Mutating a nanobody against a Streptomyces phosphopantetheine-binding protein

A glutamate stands out on the site studied here, a negative charge set among leucines and valines on the face of a helix. It belongs to the target, a phosphopantetheine-binding protein from an unclassified Streptomyces, and the binder is a 113-residue nanobody. Nothing here is measured in the laboratory; structures and binding effects alike are computed predictions.

Target sequence: MSDEFDTAEFDCDSLIQLLREEFAVPADRLRRDATLEQVGLDSLALLEVVVVLQGRAGVHLEDEFFDIRPSDTLERAAETLKTALSASPVPAVRP

Starting binder: EVQLVESGGGVVQPGGSLRLSCVASRISARILIAAWYRQTPGNQRDWLATITSRGYTNYADSVKGRFTVSRDNAKNTVYLQMNSLRPEDTALYYCRDLVYNYWGQGTLVTVSS

Backbone model:
């Protein structure tokens, strides 16, 4: 898989953009300190976010990294996702 | 107790095409996020493709450009269109709902000349 999506650059702004563009979340709900619950994301939507990120990163996380809770802020969720995506099977040249 | 039911497997020559279907065993069970896998004897199941309820798709490199996952939400059905089939595509193909972790029993695809 190519490196077109750089997991090292994934951050809260990236997550906010994804939620606005792909999940139609109103911009006025999308603040760093808003929780996933406050944004209106249920467990289905959270799984879909993970699937989209896996596709963009070129990895497949088989049931491994769903340590994201409705009480997490967007900022914390982005940190957790970044860590999970970086820990997945990597290109041959990096851990 | 919901199960997914795959169909459309069969024997096809190299270069051929097949379309697999996946439905739920109960009419009331909605397929939400679906993924296709395949398995050869003695090996682990390989992920092939995923489609979300909103229609976002992603693919394993080994099938990208040859396989297309799609869905018809009105029919509660998920499809895998397989083109340009090769002998190494011979496997038991499974559908899975990632939300409820429902699996099917598999449908056999054999690609041989």
């Amino acid at each position: 898989m190519s490196d077109e999506f750089d997991t090292a650059e994934f951050d809260c702004d990236s997550l906010i953009q994804l939620l606005r563009e792909e999940f139609a979340v109103p911009a006025d709900r999308l603040r760093r300190d808003a929780t996933l619950e406050q944004v209106g994301l249920d467990s289905l939507a959270l799984l879909e976010v993970v699937v989209v990120l896996q596709g963009r990163a070129g990895v497949h996380l088989e049931d491994e990294f769903f340590d994201i809770r409705p009480s997490d802020t967007l900022e914390r969720a982005a940190e957790t996702l970044k860590t999970a995506l970086s820990a997945s099977p990597v290109p041959a040249v990096r851990p | 107790e919901v199960q997914l039911v795959e169909s459309g497997g069969g024997v096809v020559q190299p270069g051929g095409s097949l379309r697999l279907s996946c439905v739920a065993s109960r009419i009331s069970a909605r397929i939400l996020i679906a993924a296709w896998y395949r398995q050869t004897p003695g090996n682990q199941r390989d992920w092939l493709a995923t489609i979300t309820s909103r229609g976002y798709t992603n693919y394993a490199d080994s099938v990208k450009g040859r396989f297309t996952v799609s869905r018809d939400n009105a029919k509660n059905t998920v499809y895998l269109q397989m083109n340009s089939l090769r002998p190494e595509d011979t496997a038991l193909y499974y559908c899975r709902d990632l939300v409820y972790n429902y699996w099917g029993q598999g449908t056999l695809v054999t690609v041989s000349s």

Numbering runs sequentially along each chain, not by an antibody scheme. That glutamate is target E48, and it meets the binder's second binding loop, CDR2, where S53 hydrogen-bonds to it and R54 forms a salt bridge. Around it, binder I33, T50, T52, R54 and Y56 cover a hydrophobic patch made of target F23, L44, L47, V51 and V52. Further along, binder R96 in CDR3 pairs with target E62 and D63, while framework residues Y37 and W47 meet target E62 and H60 respectively.

Each mutant is built on, and compared with, the parent sequence, meaning the best design so far.

Introducing L32F+R96N into the binder lowers its predicted affinity, so neither mutation is kept. F32 rests against target L44, which the leucine only grazes, but N96 gives up the salt bridges to target E62 and D63, and binder Y37 loses its hydrogen bond to E62. The added packing apparently cannot repay those polar losses.

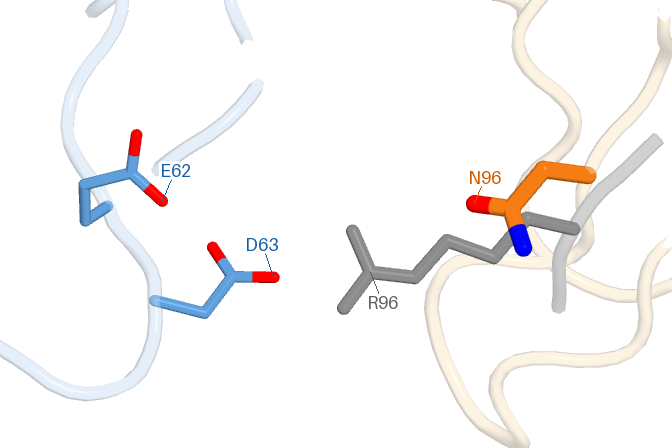
Binder R96N beside target E62 and D63, with the old side chain gray, the new one orange and target residues blue. The close-ups each come from a single predicted structure, whose polar contacts are dashed; some don't hold up in repeat predictions, and the text doesn't count them.

If we introduce I33H+Y56V, what we see is far looser predicted binding. The binder cannot be placed reliably, leaving only the old contacts to reason from. Histidine brings polarity to where I33 touches target L44 and L47, and valine lacks the reach of Y56 toward target V51 and V52. Either could be responsible.

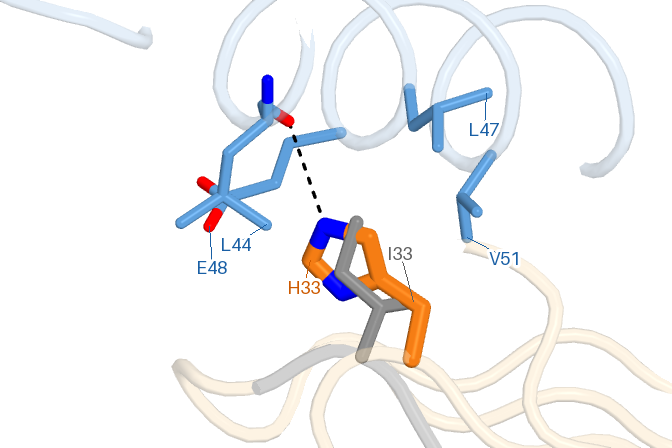
Binder I33H with target L44, L47, E48 and V51.

The I33Y+N58W change seems to hurt predicted binding badly, and no trustworthy complex emerges. Both side chains grow considerably, so crowding is plausible, and tryptophan removes the amide through which binder N58 bonds to the backbone of target V51.

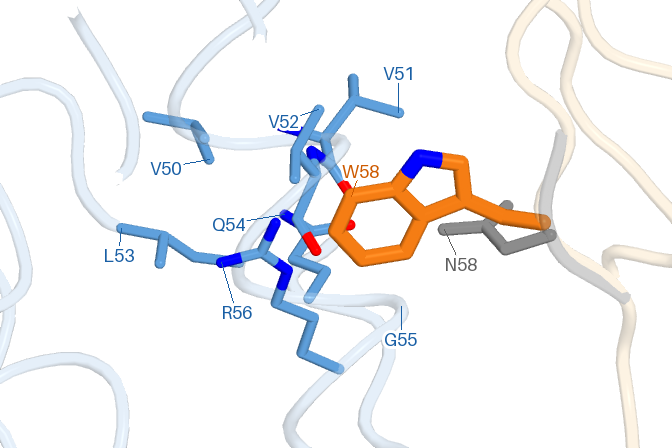
Binder N58W laid onto the parent's pose, beside target V50 through R56.

Consider I33L+T52N, which greatly worsens modelled binding and leaves the binder's position uncertain. Leucine stays hydrophobic but branches differently from isoleucine, while asparagine is more polar than the threonine lying against target E48 and V51. These modest changes suggest that shape matters here.

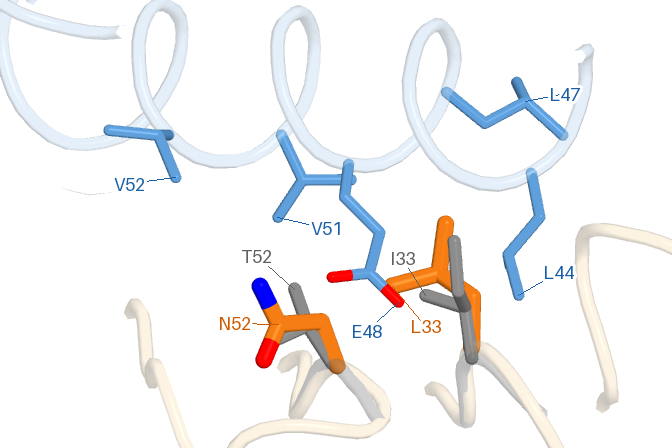
Binder I33L+T52N laid onto the parent's pose, near target L44, L47, E48 and V51.

The Y56D+N58Y variant is expected to bind much less strongly, with no dependable geometry. Aspartate puts a charge where an aromatic ring covers target V51 and V52, and burying an unpaired charge is costly. Tyrosine at binder position 58 may also disrupt the hydrogen bond to the target backbone.

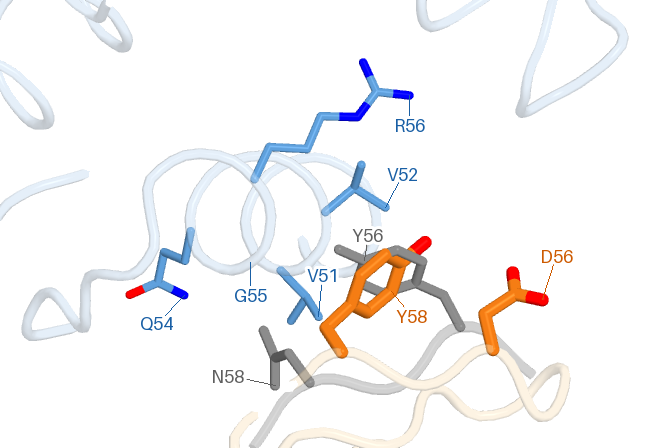
Binder Y56D+N58Y with target V51, V52, Q54 and G55.

The L32A+N58R+L98Y variant is one to drop, predicted to bind far worse and lacking a clear docking position. Binder L32 and L98 only brush target L44 and L47 respectively. That makes the hydrogen-bonding N58 a natural suspect, although the mutations cannot be separated.

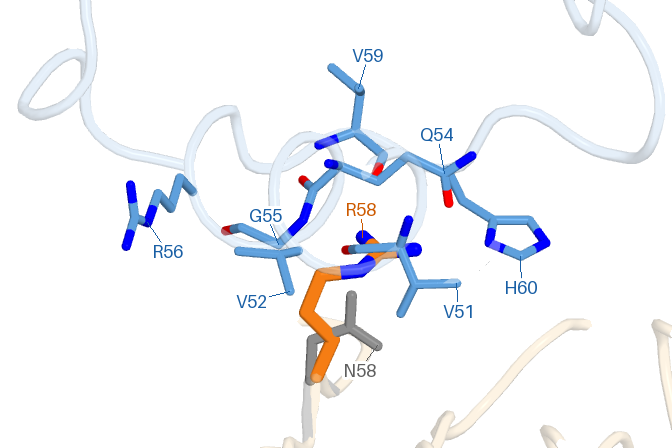
Binder N58R laid onto the parent's pose, near target V51, Q54, G55 and V59.

Introducing I33V+T52S+Y56P sharply lowers predicted affinity, and no reliable complex results. Valine and serine each trim a carbon from side chains touching the target helix. Proline removes the aromatic ring and restricts the backbone, which may distort CDR2.

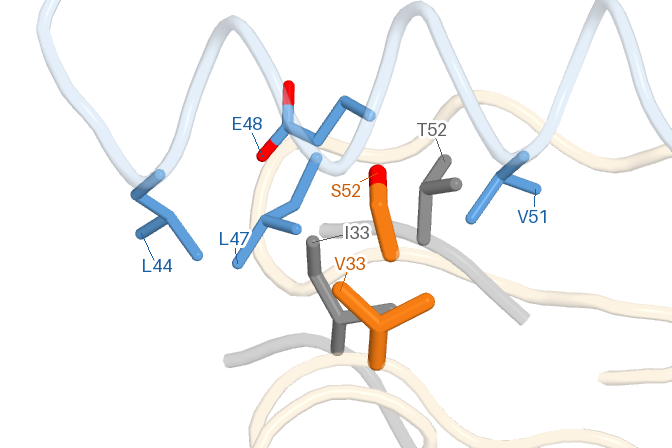
Binder I33V+T52S with target L44, L47, E48 and V51.

If we introduce I33N+R54Y+N58S, we see much looser computed binding and no settled placement. Asparagine offers a polar group to the target's leucines, tyrosine cannot form a salt bridge with target E48, and serine may be too short to reach the backbone of target V51.

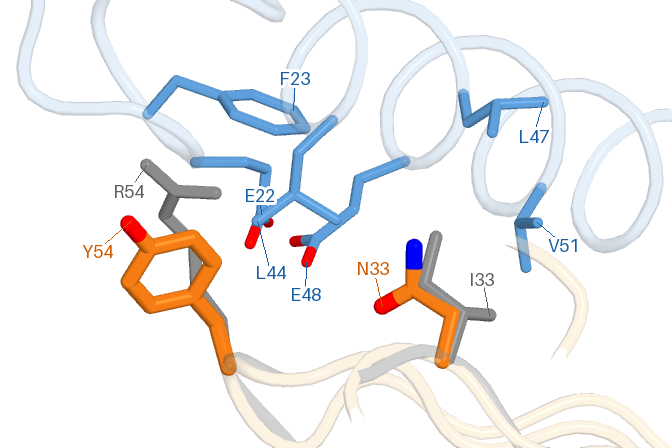
Binder I33N+R54Y laid onto the parent's pose, near target F23, L44, L47 and E48.

The S53L+Y56F change seems to help predicted binding, and this mutant becomes the parent sequence. L53 trades serine's hydrogen bonds with target E48 for packing against target L44. F56 loses the hydrogen bond to the backbone of target V52 and now lies against target E22, F23 and V52.

The binder also shifts. Its I33 leaves target E48, which gains a hydrogen bond from binder T52 and a backbone hydrogen bond from R54. A reasonable reading is that more hydrophobic surface is covered while the glutamate keeps polar partners, though neither mutation can claim the gain alone.

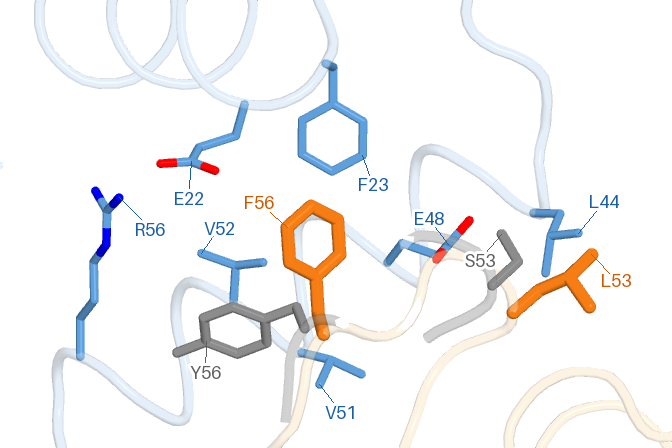
Binder S53L+Y56F with target E22, F23, L44, E48 and V52.

Consider R54Q+N58T+R96Y, which severely worsens predicted binding and yields no credible complex. Binder N58 makes only glancing contact in this parent, but the arginines supply the salt bridges to target E48, E62 and D63. Removing both positive charges is the likelier explanation.

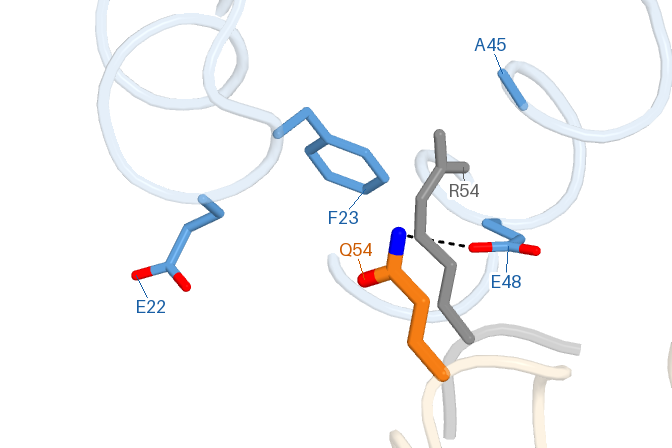
Binder R54Q with target E22, F23, A45 and E48.

The S28G+Y100H variant is predicted to bind about as strongly as the parent sequence, which stays in place. Neither binder position holds a lasting contact with the target before or after, consistent with the unchanged result.

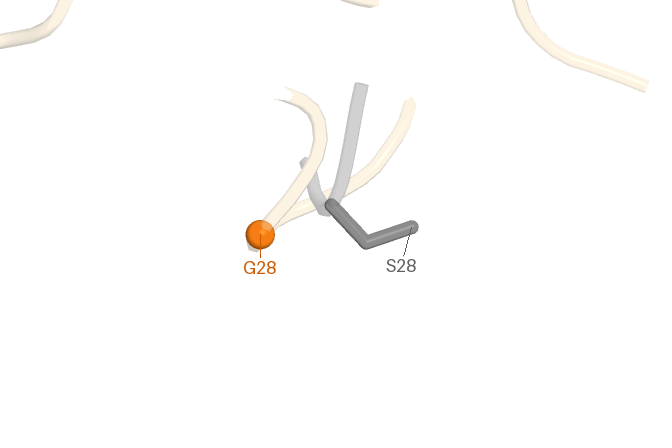
Binder S28G, with no target residue close enough to draw.

The S28G+A29V+L98T variant is a keeper, predicted to bind far better, and becomes the parent sequence. None of these residues touches the target steadily, before or after, so their contacts do not explain the gain. Elsewhere, binder N58 acquires a hydrogen bond to the backbone of target V59, perhaps through a change in how the loops sit. S28G brings no gain alongside Y100H, which points toward A29V or L98T without proving either.

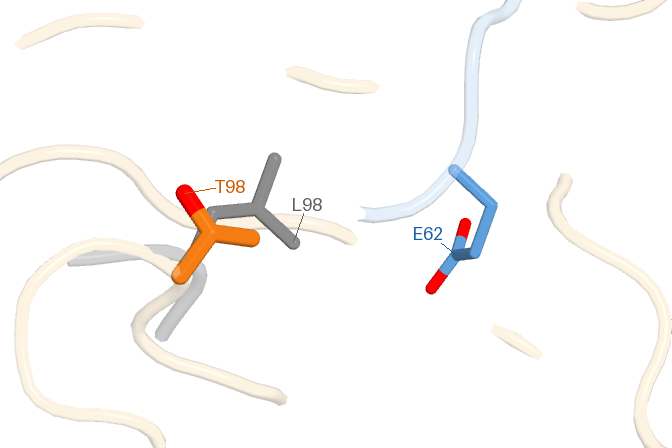
Binder L98T with target E62.

Introducing R96Q+V99P lowers the binder's predicted affinity. P99 makes firmer contact with target L47, but neutral Q96 loses the salt bridges to target E62 and D63. Binder Y37 again loses its hydrogen bond to E62, suggesting that the arginine helps hold that glutamate in place. Binder N58 also leaves target G55 and moves its hydrogen bond from the backbone of V59 to that of V51.

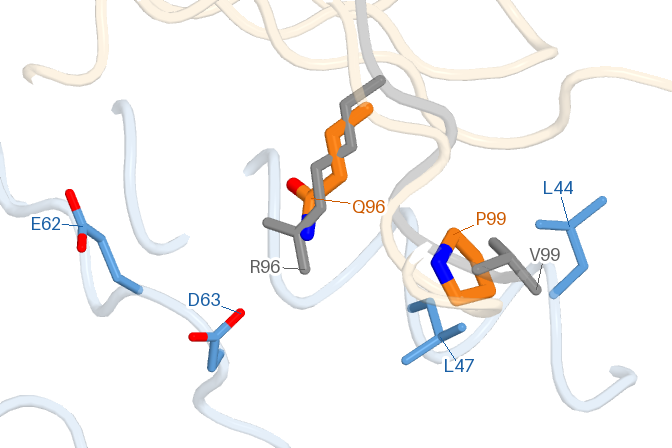
Binder R96Q+V99P with target L44, L47, E62 and D63.

If we introduce T52H+F56V+N58Y, we see far looser modelled binding, with no convincing arrangement. Rings replace the small binder residues that hydrogen-bond to target E48 and V59, and may not fit. Valine probably cannot span target E22, F23 and V52 as phenylalanine does.

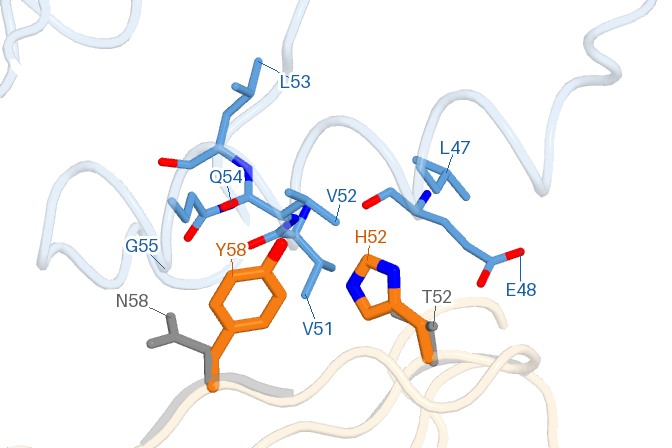
Binder T52H+N58Y laid onto the parent's pose, near target E48, V51, Q54 and G55.

The I33Y+R96N change seems to hurt greatly in the prediction, leaving the complex unresolved. The earlier mutant carrying R96N still docks, so a bulky tyrosine against target L44 and L47 may add to the cost of the missing salt bridges. The parents differ, however, which weakens the comparison.

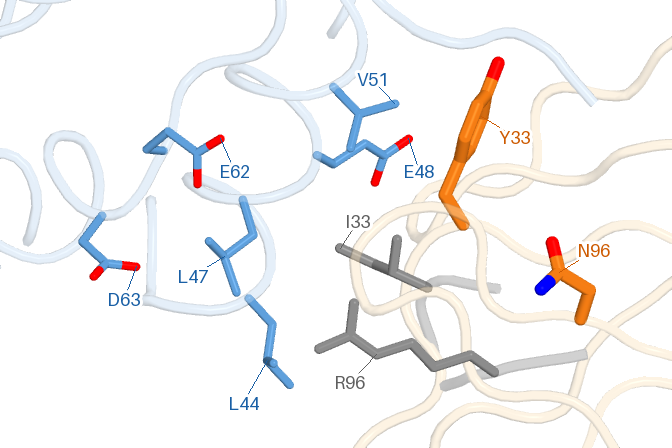
Binder I33Y+R96N with target L44, L47, E62 and D63.

Consider I33V+R54V, which makes computed binding much worse and gives no reliable placement. Valine at binder position 33 offers less surface to the target's leucines. At position 54 it cannot pair with the charge of target E48 and may fall short of target F23.

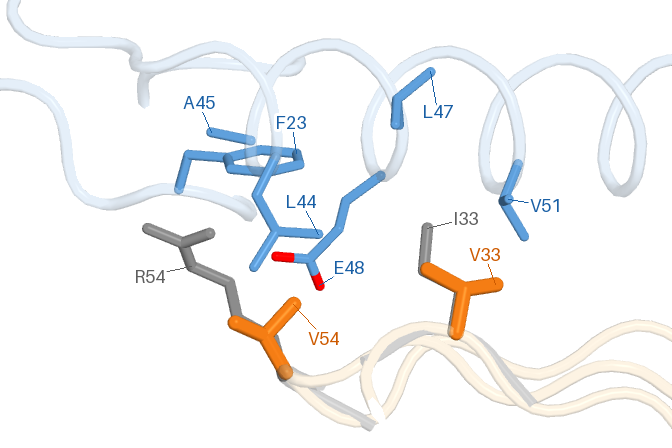
Binder I33V+R54V laid onto the parent's pose, near target F23, L44, L47 and E48.

The R54Y+R96H variant is expected to bind far less strongly, and its orientation is uncertain. Tyrosine is uncharged and histidine mostly so at neutral pH, so neither is likely to replace arginine opposite target E48, E62 and D63.

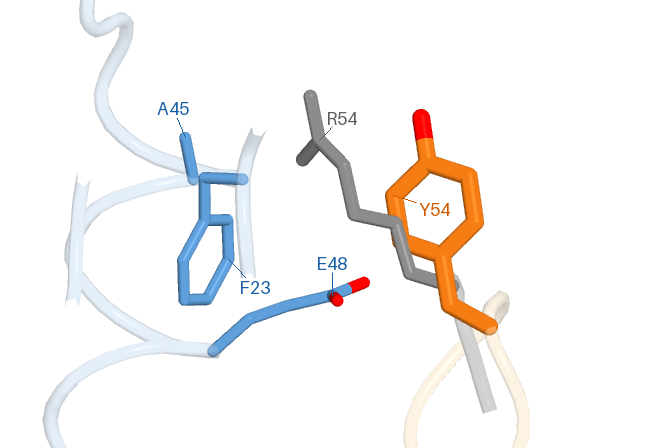
Binder R54Y with target F23, A45 and E48.

The R54G+N58L variant is one to drop, with much worse predicted binding and no well-defined complex. Glycine removes the side chain that engages target F23 and E48 and may loosen CDR2. Leucine's side chain cannot hydrogen-bond to the backbone of target V59.

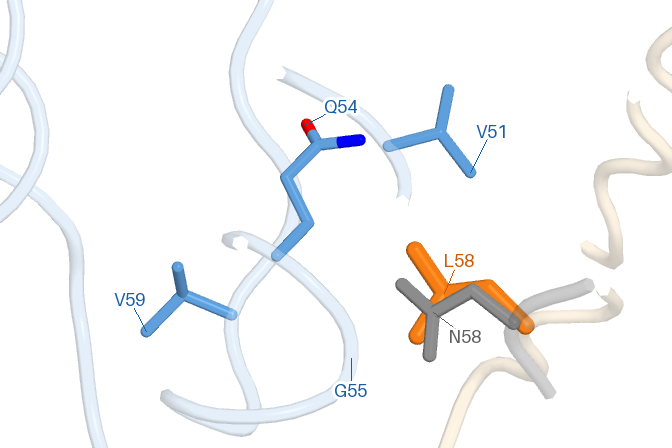
Binder N58L with target V51, Q54, G55 and V59.

The best design overall carries S28G+A29V+S53L+Y56F+L98T. It is predicted to bind far better than the starting binder, and its interface is modelled with confidence.

Final binder: EVQLVESGGGVVQPGGSLRLSCVASRIGVRILIAAWYRQTPGNQRDWLATITLRGFTNYADSVKGRFTVSRDNAKNTVYLQMNSLRPEDTALYYCRDTVYNYWGQGTLVTVSS

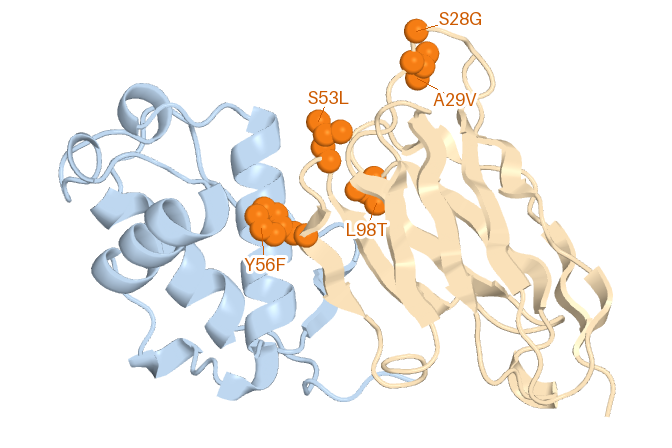
The final complex, with the target pale blue, the binder pale orange and side chains that differ from the start as orange spheres.

The predictions favor a binder that answers this target's acidic residues with positive charge. Binder R54 pairs with target E48, supported by T52, and binder R96 pairs with target E62 and D63, supported by Y37. Every mutant replacing either arginine fares worse, although each carries other mutations too.

Around target E48, the predictions favor well-fitted hydrophobic side chains: binder I33 against target L44 and L47, binder L32 and L53 against L44, and binder F56 against target F23 and V52. Compact binder T50 and T52 cover target V51, binder N58 bonds to the target backbone, and binder W47 rests on target H60. The binder's G28, V29 and T98 are favored as a set, despite making no steady contact.

The changes to avoid, on these predictions, are neutralizing the binder's two interface arginines, removing its ring at position 56, adding bulk at 52 or 58, and replacing I33, where even leucine and valine appear only in mutants that fare much worse.